# Reshaping a minibinder against a Salinisphaera plasmid stabilization protein

The surface this binder covers on the Salinisphaera plasmid stabilization protein comprises the N-terminal strand, neighbouring helical faces and a connecting loop. Hydrophobic side chains sit there among acidic ones. The binder, a helical protein of 76 residues, meets it mainly with its third helix, helped by the second.

Target sequence: MTVEFHPEADDEFIAQIGFYESQRSGLGDAFVNAVYQTLERLLAFPELGKPAGQRTRRLLVQRFPHSVIYQYKNDRLFVLAIAHDKRQSGYWRDRT

Starting binder: MDIEKKEEEFEKFQKEASKFGGLSKRLDRYVKKYKDELEELLNAEDGEAAEAILRVISLILRIFSFQAKQEKKKKQ

Structure prediction before any mutation:
Amino acid sequence: MTVEFHPEADDEFIAQIGFYESQRSGLGDAFVNAVYQTLERLLAFPELGKPAGQRTRRLLVQRFPHSVIYQYKNDRLFVLAIAHDKRQSGYWRDRT
Amino acid sequence: MDIEKKEEEFEKFQKEASKFGGLSKRLDRYVKKYKDELEELLNAEDGEAAEAILRVISLILRIFSFQAKQEKKKKQ
């Protein structure tokens, strides 16, 4: 199974890394590690995330106020967003 | 602030990024952006901000390295 990021999800991820690193040295690294640990769990159990509508699922990133928003189909995990908890639900809906 | 060390560290990042040259226009854009920011911070003698930039670009390279590995899996 492969992982692919929507370009806007990549941009979100990189922007959040910059934010966390500006808050404290090493916090960006911790965020990247947490996101990748979430992806590893999804690669093992693609249906672990809760349904989030429109054939998407979401799984919380531990220790950070973000969720991985994804679709699983044809042995591919497609990441639509690394969504902050306070963002409007479903803002990723046009990224499919 | 050791300007020479920070410049050497960024050159290492540029060399690593070149291994993905042509793989992603987005990576090239990020490297260029952060090179410009690093130069501004070094001119302003803001060593802490320069260090943070170097850590961010290192993490960006890690993300693109992961994506390159996924692309190889698709071709196998």

The structures and binding effects described here may be plausible, but all are predictions and none is measured. Each trial alters the working design, meaning the best so far, and is judged against it.

## Trial 1: p.Phe66Val, p.Gln67Trp and p.Gln70Asn

In the binder's third helix, Phe66 rests on target Val3 and Tyr36, Gln67 hydrogen-bonds to Asp10, and Gln70 bonds to the backbone of Val3. Incorporating these changes is predicted to reduce affinity sharply, and the starting design stays. The variant has no reliable placement on the target. Shrinking an aromatic group and altering both glutamines probably disturbs too much at once.

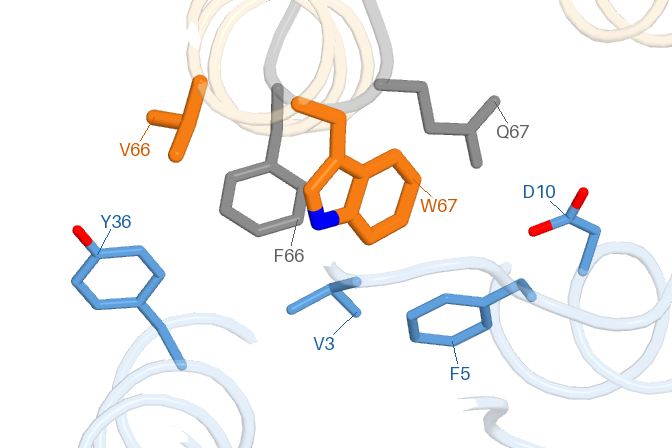
Changes p.Phe66Val and p.Gln67Trp near target Val3, Phe5, Asp10 and Tyr36, with old side chains gray, new ones orange and target residues blue. Dashes in these pictures mark polar contacts in a single prediction; the text counts only contacts that most of the models share.

## Trial 2: p.Tyr30Phe, p.Val56Ile and p.Lys73Phe

Binder Tyr30, in the second helix, hydrogen-bonds to target Asp11 and leans on Ile14. Val56 touches target Glu21, and Lys73 touches Thr2. The mutant's predicted binding is greatly diminished, so it is set aside. Again the docking is too uncertain to read, and we cannot tell which change is responsible.

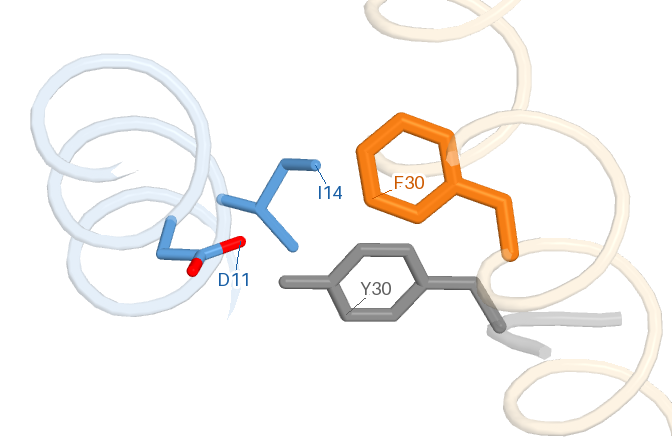
Change p.Tyr30Phe beside target Asp11 and Ile14, with the variant laid onto the earlier design's pose.

## Trial 3: p.Ser65Arg and p.Lys74Arg

Binder Ser65 has no lasting target contact, while Lys74, near the end of the third helix, forms a salt bridge with target Glu4. Predicted affinity goes up, and both changes enter the working design. Arg65 makes no steady contact either, but Arg74 lies against target Thr2 and Glu4 and hydrogen-bonds to the Val3 backbone. Its broad guanidinium group plausibly suits this strand, although its contribution is not isolated.

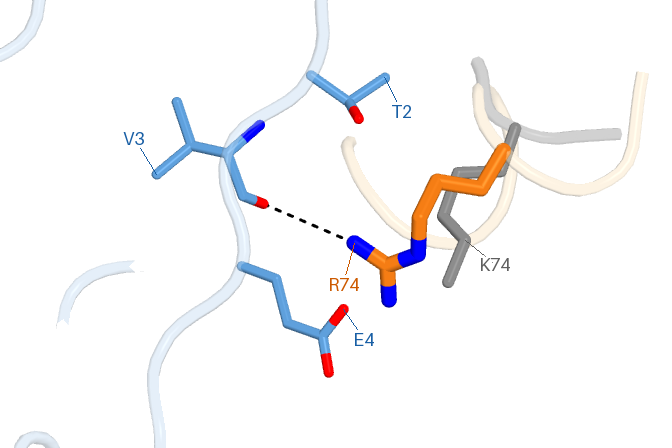
Change p.Lys74Arg beside target Thr2, Val3 and Glu4.

## Trial 4: p.Glu8Lys, p.Tyr30Pro and p.Leu41Ala

Binder Glu8, in the first helix, and Leu41, in the second, do not engage the target; Tyr30 contacts its Asp11 and Ile14. With these changes applied, binding is expected to go up, and all three are kept. Pro30 gives up the Asp11 hydrogen bond but still touches Ile14, and binder Ile63 gains contact with target Tyr36. That hydrogen bond therefore seems dispensable. Proline often bends a helix, so the binder may be seated differently, but Lys8 and Ala41 could also contribute indirectly.

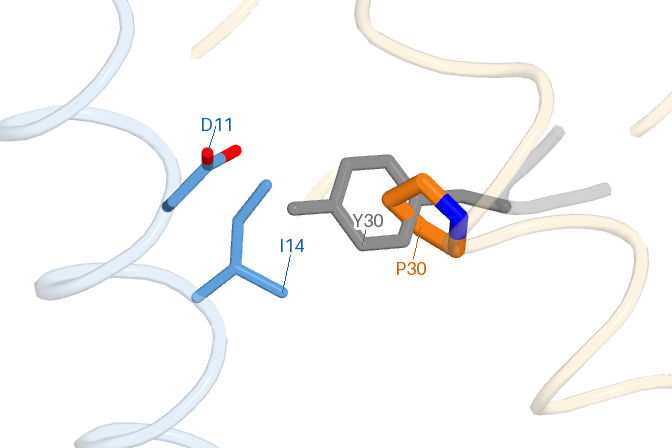
Change p.Tyr30Pro beside target Asp11 and Ile14.

## Trial 5: p.Ala52Leu and p.Arg55Lys

Early in the binder's third helix, Ala52 grazes target Glu21, while Arg55 forms a salt bridge with it and a hydrogen bond with Ser25. In this variant, the modelled association is much weaker than in the working design, which stands. Leu52 reaches target Glu21 and Ser22, but Lys55 merely rests on Glu21, without either polar link. Binder Leu59 also loses Val32, and Arg74 loses its Val3 backbone bond. Positive charge alone may not replace arginine's reach, though the bulkier leucine could share the blame.

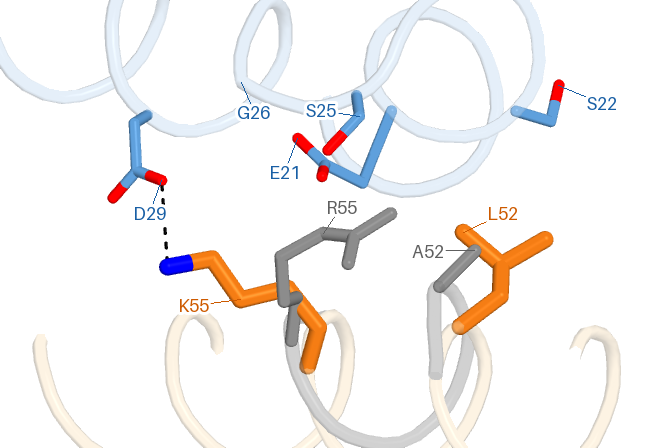
Changes p.Arg55Lys and p.Ala52Leu near target Glu21, Ser22, Ser25, Gly26 and Asp29.

## Trial 6: p.Arg55Tyr, p.Lys73Asn and p.Arg74Gln

Binder Arg55 holds target Glu21 and Ser25, Lys73 lies on Thr2, and Arg74 combines its Val3 backbone bond with a salt bridge to Glu4. Carrying these changes, the computed complex appears far less stable, and none is kept. No convincing binding arrangement emerges. Removing positive charge at both ends of the helix is a likely cause, given the acidic surface opposite.

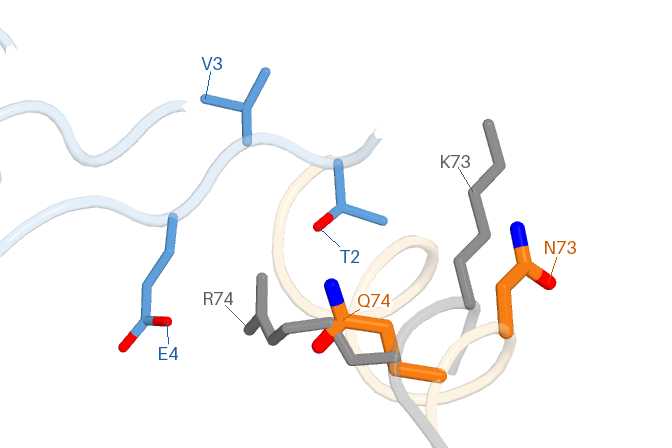
Changes p.Arg74Gln and p.Lys73Asn near target Thr2, Val3 and Glu4, with the variant laid onto the earlier design's pose.

## Trial 7: p.Glu45Gly

Glu45 sits in the loop between the binder's second and third helices, with no steady target contact. Incorporating glycine is predicted to boost affinity greatly, and it joins the working design. Gly45 does not engage the target either, but binder Arg26 now packs against target Asp10, and Ile63 against Val32. The effect looks indirect: glycine may ease the turn and let the helices settle, or losing a negative charge may help near an acidic target.

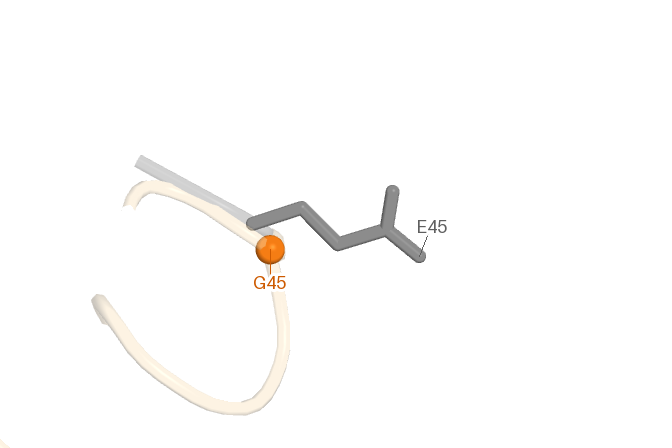
Change p.Glu45Gly, with no target residue close enough to be drawn.

## Trial 8: p.Phe10Leu, p.Leu59Asp and p.Ile63Val

Binder Phe10 lies outside the interface. At its centre, Leu59 covers target Ile17, Gly28, Asp29 and Val32, and Ile63 covers Phe13, Ile17, Val32 and Tyr36. The mutant's computed binding is severely diminished, and it is dropped. Asp59 bonds to the backbone of target Asp29 but brings negative charge close to both that residue and Glu21. Val63 reaches only Phe13 and Ile14, and binder Arg26 loses its bond to the Phe5 backbone. Repulsion and poorer hydrophobic filling are both plausible causes.

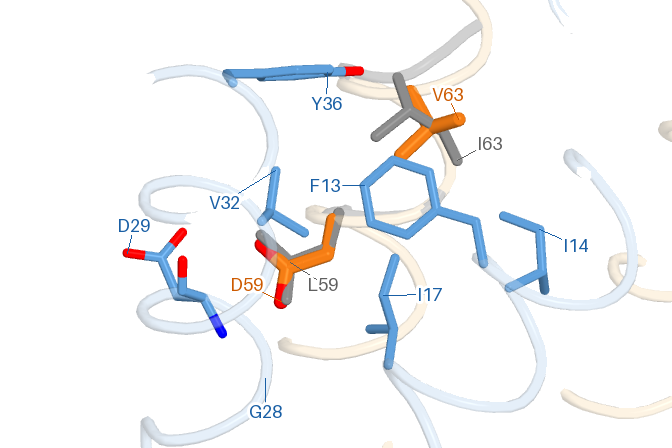
Changes p.Leu59Asp and p.Ile63Val among target Phe13, Ile14, Ile17, Gly28, Asp29, Val32 and Tyr36.

## Trial 9: p.Leu59Gln and p.Ile60Leu

Binder Leu59 sits on the patch around target Ile17 and Val32, and Ile60 rests on Ile14. Predicted affinity drops steeply, leaving the working design unchanged. Gln59 hydrogen-bonds to target Asp29, and Leu60 still meets Ile14. However, binder Arg62 loses its Asp29 salt bridge, Ile63 leaves Ile17, and Val56 leaves Gly18. The long glutamine may compete with Arg62, or the differently branched leucine may shift the helix.

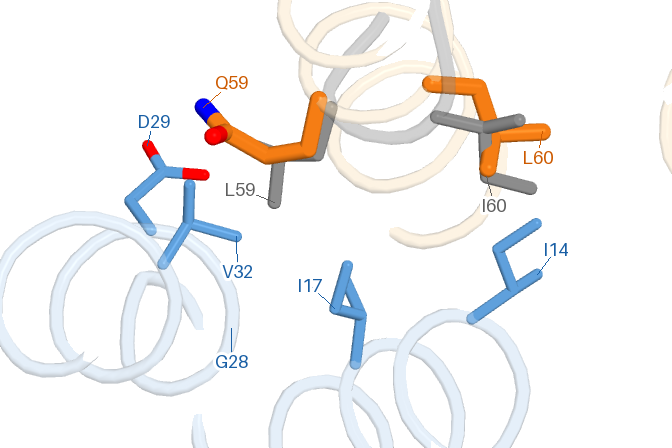
Changes p.Leu59Gln and p.Ile60Leu near target Ile14, Ile17, Gly28, Asp29 and Val32.

## Trial 10: p.Arg26Lys, p.Ile60Val and p.Phe64Tyr

From the binder's second helix, Arg26 bonds to the target's Phe5 backbone, packs against Pro7 and forms a salt bridge with Asp10. Ile60 touches target Ile14, and Phe64 touches Asp10 and Ile14. If these changes are applied, binding is expected to fall a long way, so they are discarded. Lys26 retains only the salt bridge, Val60 and Tyr64 touch only Ile14, and binder Ile63 loses Val32 and Tyr36. Though conservative, the substitutions together appear to loosen a close fit.

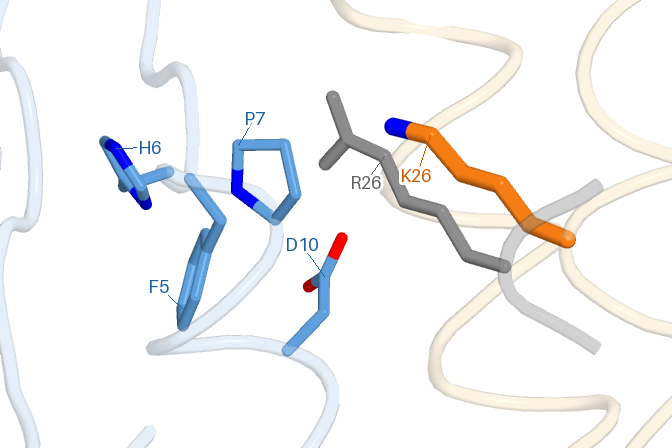
Change p.Arg26Lys near target Phe5, His6, Pro7 and Asp10.

## Trial 11: p.Gly47Glu and p.Leu59Ser

Binder Gly47, at the start of the third helix, has no target partner; Leu59 covers target Ile17, Gly28, Asp29 and Val32. This variant is predicted to bind about as strongly as the working design, which is retained. Glu47 makes no steady contact, and Ser59 trades leucine's packing for a hydrogen bond to target Asp29. So position 59 need not be hydrophobic. A small, neutral serine may fit where aspartate or glutamine disturbs its neighbours, though each came with other changes.

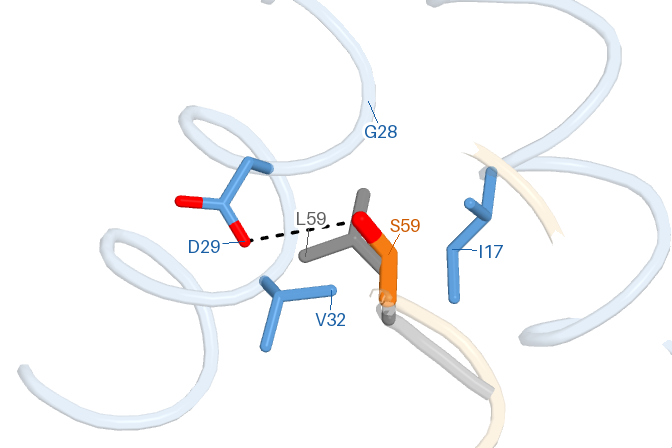
Change p.Leu59Ser near target Ile17, Gly28, Asp29 and Val32.

## Trial 12: p.Gln67Glu and p.Gln70Met

Binder Gln67 rests on target Phe5 and hydrogen-bonds to Asp10, while Gln70 bonds to the Val3 backbone. With these changes, the modelled complex appears much less stable, and neither is adopted. Glu67 faces the like charge of target Asp10, and Met70 only brushes Val3 and Leu43. Binder Ile63 and Lys73 lose packing as well. Neither replacement can donate a side-chain hydrogen bond as glutamine does, which probably matters here.

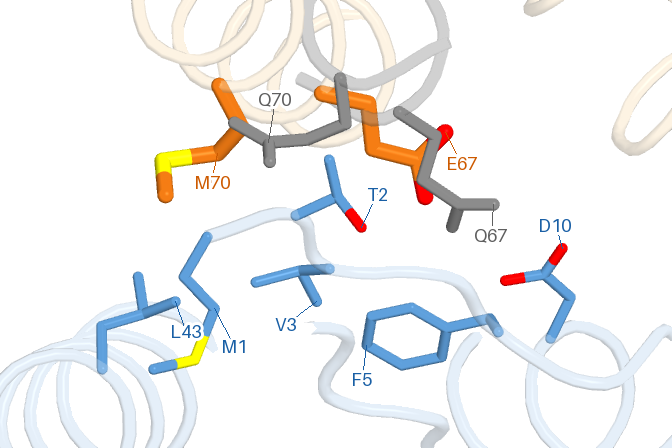
Changes p.Gln70Met and p.Gln67Glu near target Met1, Thr2, Val3, Phe5, Asp10 and Leu43.

## Trial 13: p.Ala52Gly, p.Arg55Ile and p.Phe66Met

Binder Ala52 grazes target Glu21, Arg55 bonds to Glu21 and Ser25, and Phe66 spans Val3 and Tyr36. Incorporating this set is predicted to reduce affinity heavily, so it is left behind. Gly52 still grazes Glu21, Ile55 touches it without polar bonds, and Met66 keeps only Tyr36. Binder Arg62 and Ile63 both leave target Val32. The lost polar links and aromatic ring may each contribute, as may glycine's poor helix propensity.

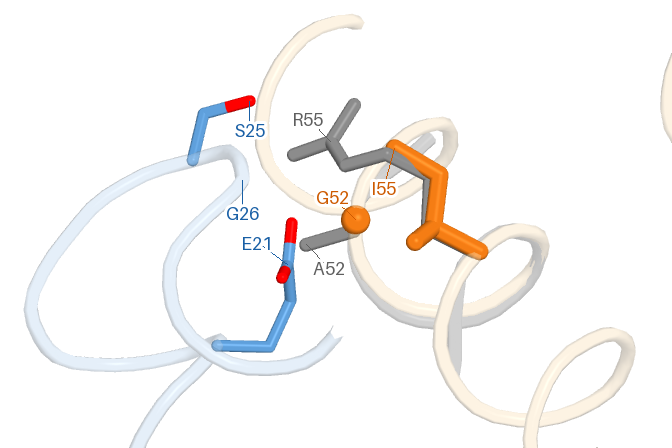
Changes p.Arg55Ile and p.Ala52Gly near target Glu21, Ser25 and Gly26.

## Trial 14: p.Lys73Arg

Binder Lys73 lies against target Thr2, at the edge of the interface. The mutant's predicted binding is greatly diminished, and lysine stays. Arg73 hardly reaches Thr2, and binder Arg26 loses packing against Asp10, while Arg62 gains Tyr36. These modest shifts do not explain so large an effect.

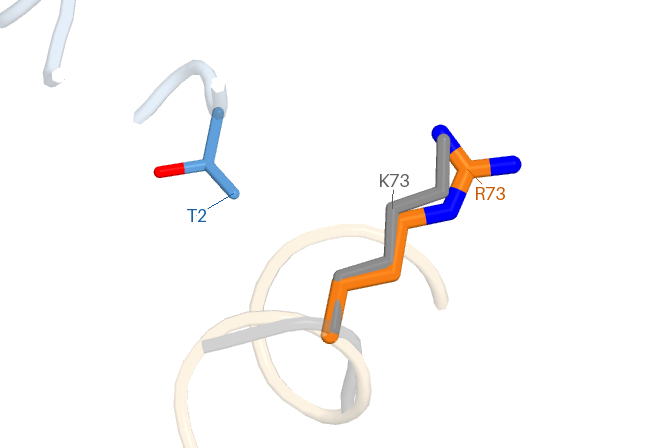
Change p.Lys73Arg beside target Thr2.

## Trial 15: p.Leu27Phe

Leu27, in the binder's second helix, only skims target Ile14. Computed affinity falls sharply with phenylalanine, which is not kept. Phe27 does pack against Ile14, but binder Phe64 loses both Ile14 and Asp10, and Ile63 loses Val32. The new ring seems to crowd out Phe64, gaining contact at its neighbours' expense.

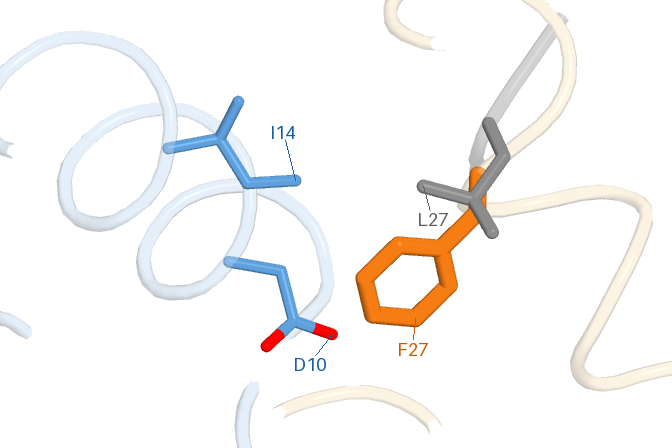
Change p.Leu27Phe near target Asp10 and Ile14.

## Trial 16: p.Leu27Met, p.Arg29His and p.Arg55Leu

Binder Leu27 and Arg29 lightly touch target Ile14 and Asp11, respectively, and Arg55 holds Glu21 and Ser25. If these changes are applied, binding is expected to go down substantially, so the working design stands. Met27 and His29 make no steady contact, and Leu55 only rests on Glu21. Binder Arg26 loses its Phe5 backbone bond, and Arg62 its Asp29 salt bridge. The thinner polar network probably accounts for much of the drop.

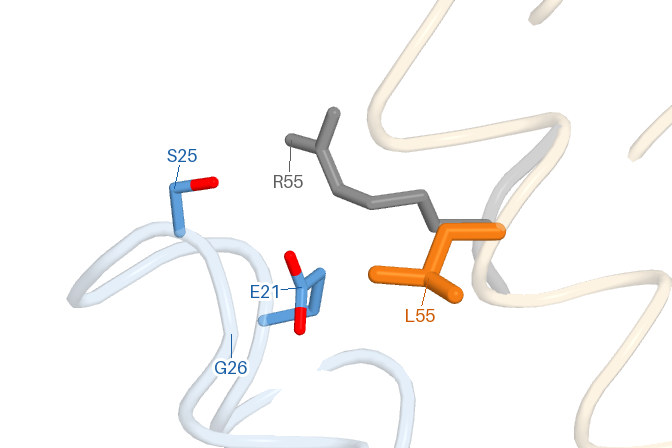
Change p.Arg55Leu near target Glu21, Ser25 and Gly26.

## The final design

The best design comes from trial 7 and carries p.Glu8Lys, p.Tyr30Pro, p.Leu41Ala, p.Glu45Gly, p.Ser65Arg and p.Lys74Arg. It is predicted to bind far better than the start, with a confidently modelled interface.

Final binder: MDIEKKEKEFEKFQKEASKFGGLSKRLDRPVKKYKDELEEALNAGDGEAAEAILRVISLILRIFRFQAKQEKKRKQ

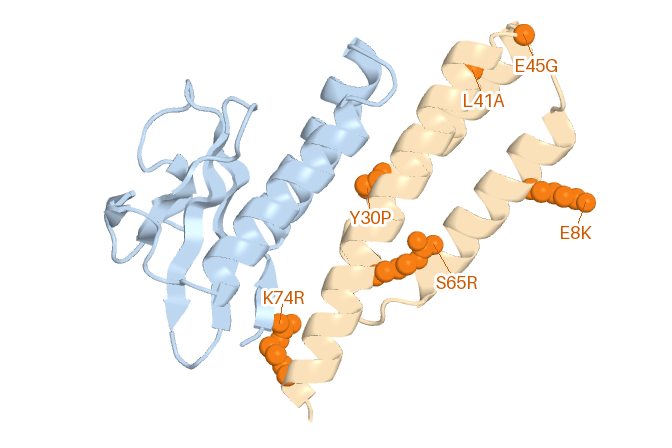
The whole final complex, with the target pale blue, the binder pale orange and side chains that differ from the start as orange spheres.

## What this target wants

The predictions favor a hydrophobic centre built from binder Ile60, Ile63, Phe64 and Phe66, facing target Val3, Phe13, Ile14, Ile17, Val32 and Tyr36. Leu59 adds to it, although serine appears tolerated there.

Around that centre, they favor arginines at binder positions 26, 55, 62 and 74, paired with target Asp10, Glu21, Asp29 and Glu4, respectively. Each adds a hydrogen bond to its salt bridge. Gln67 and Gln70 supply neutral hydrogen bonds to target Asp10 and the Val3 backbone. Most of these preferences rest on modelled contacts and combined changes; the isolated ones are glycine at loop position 45, lysine over arginine at 73, and leucine over phenylalanine at 27.

The models argue against acidic side chains at binder positions 59 and 67, against replacing Arg26 or Arg55, even with lysine, and against added bulk that displaces existing packing.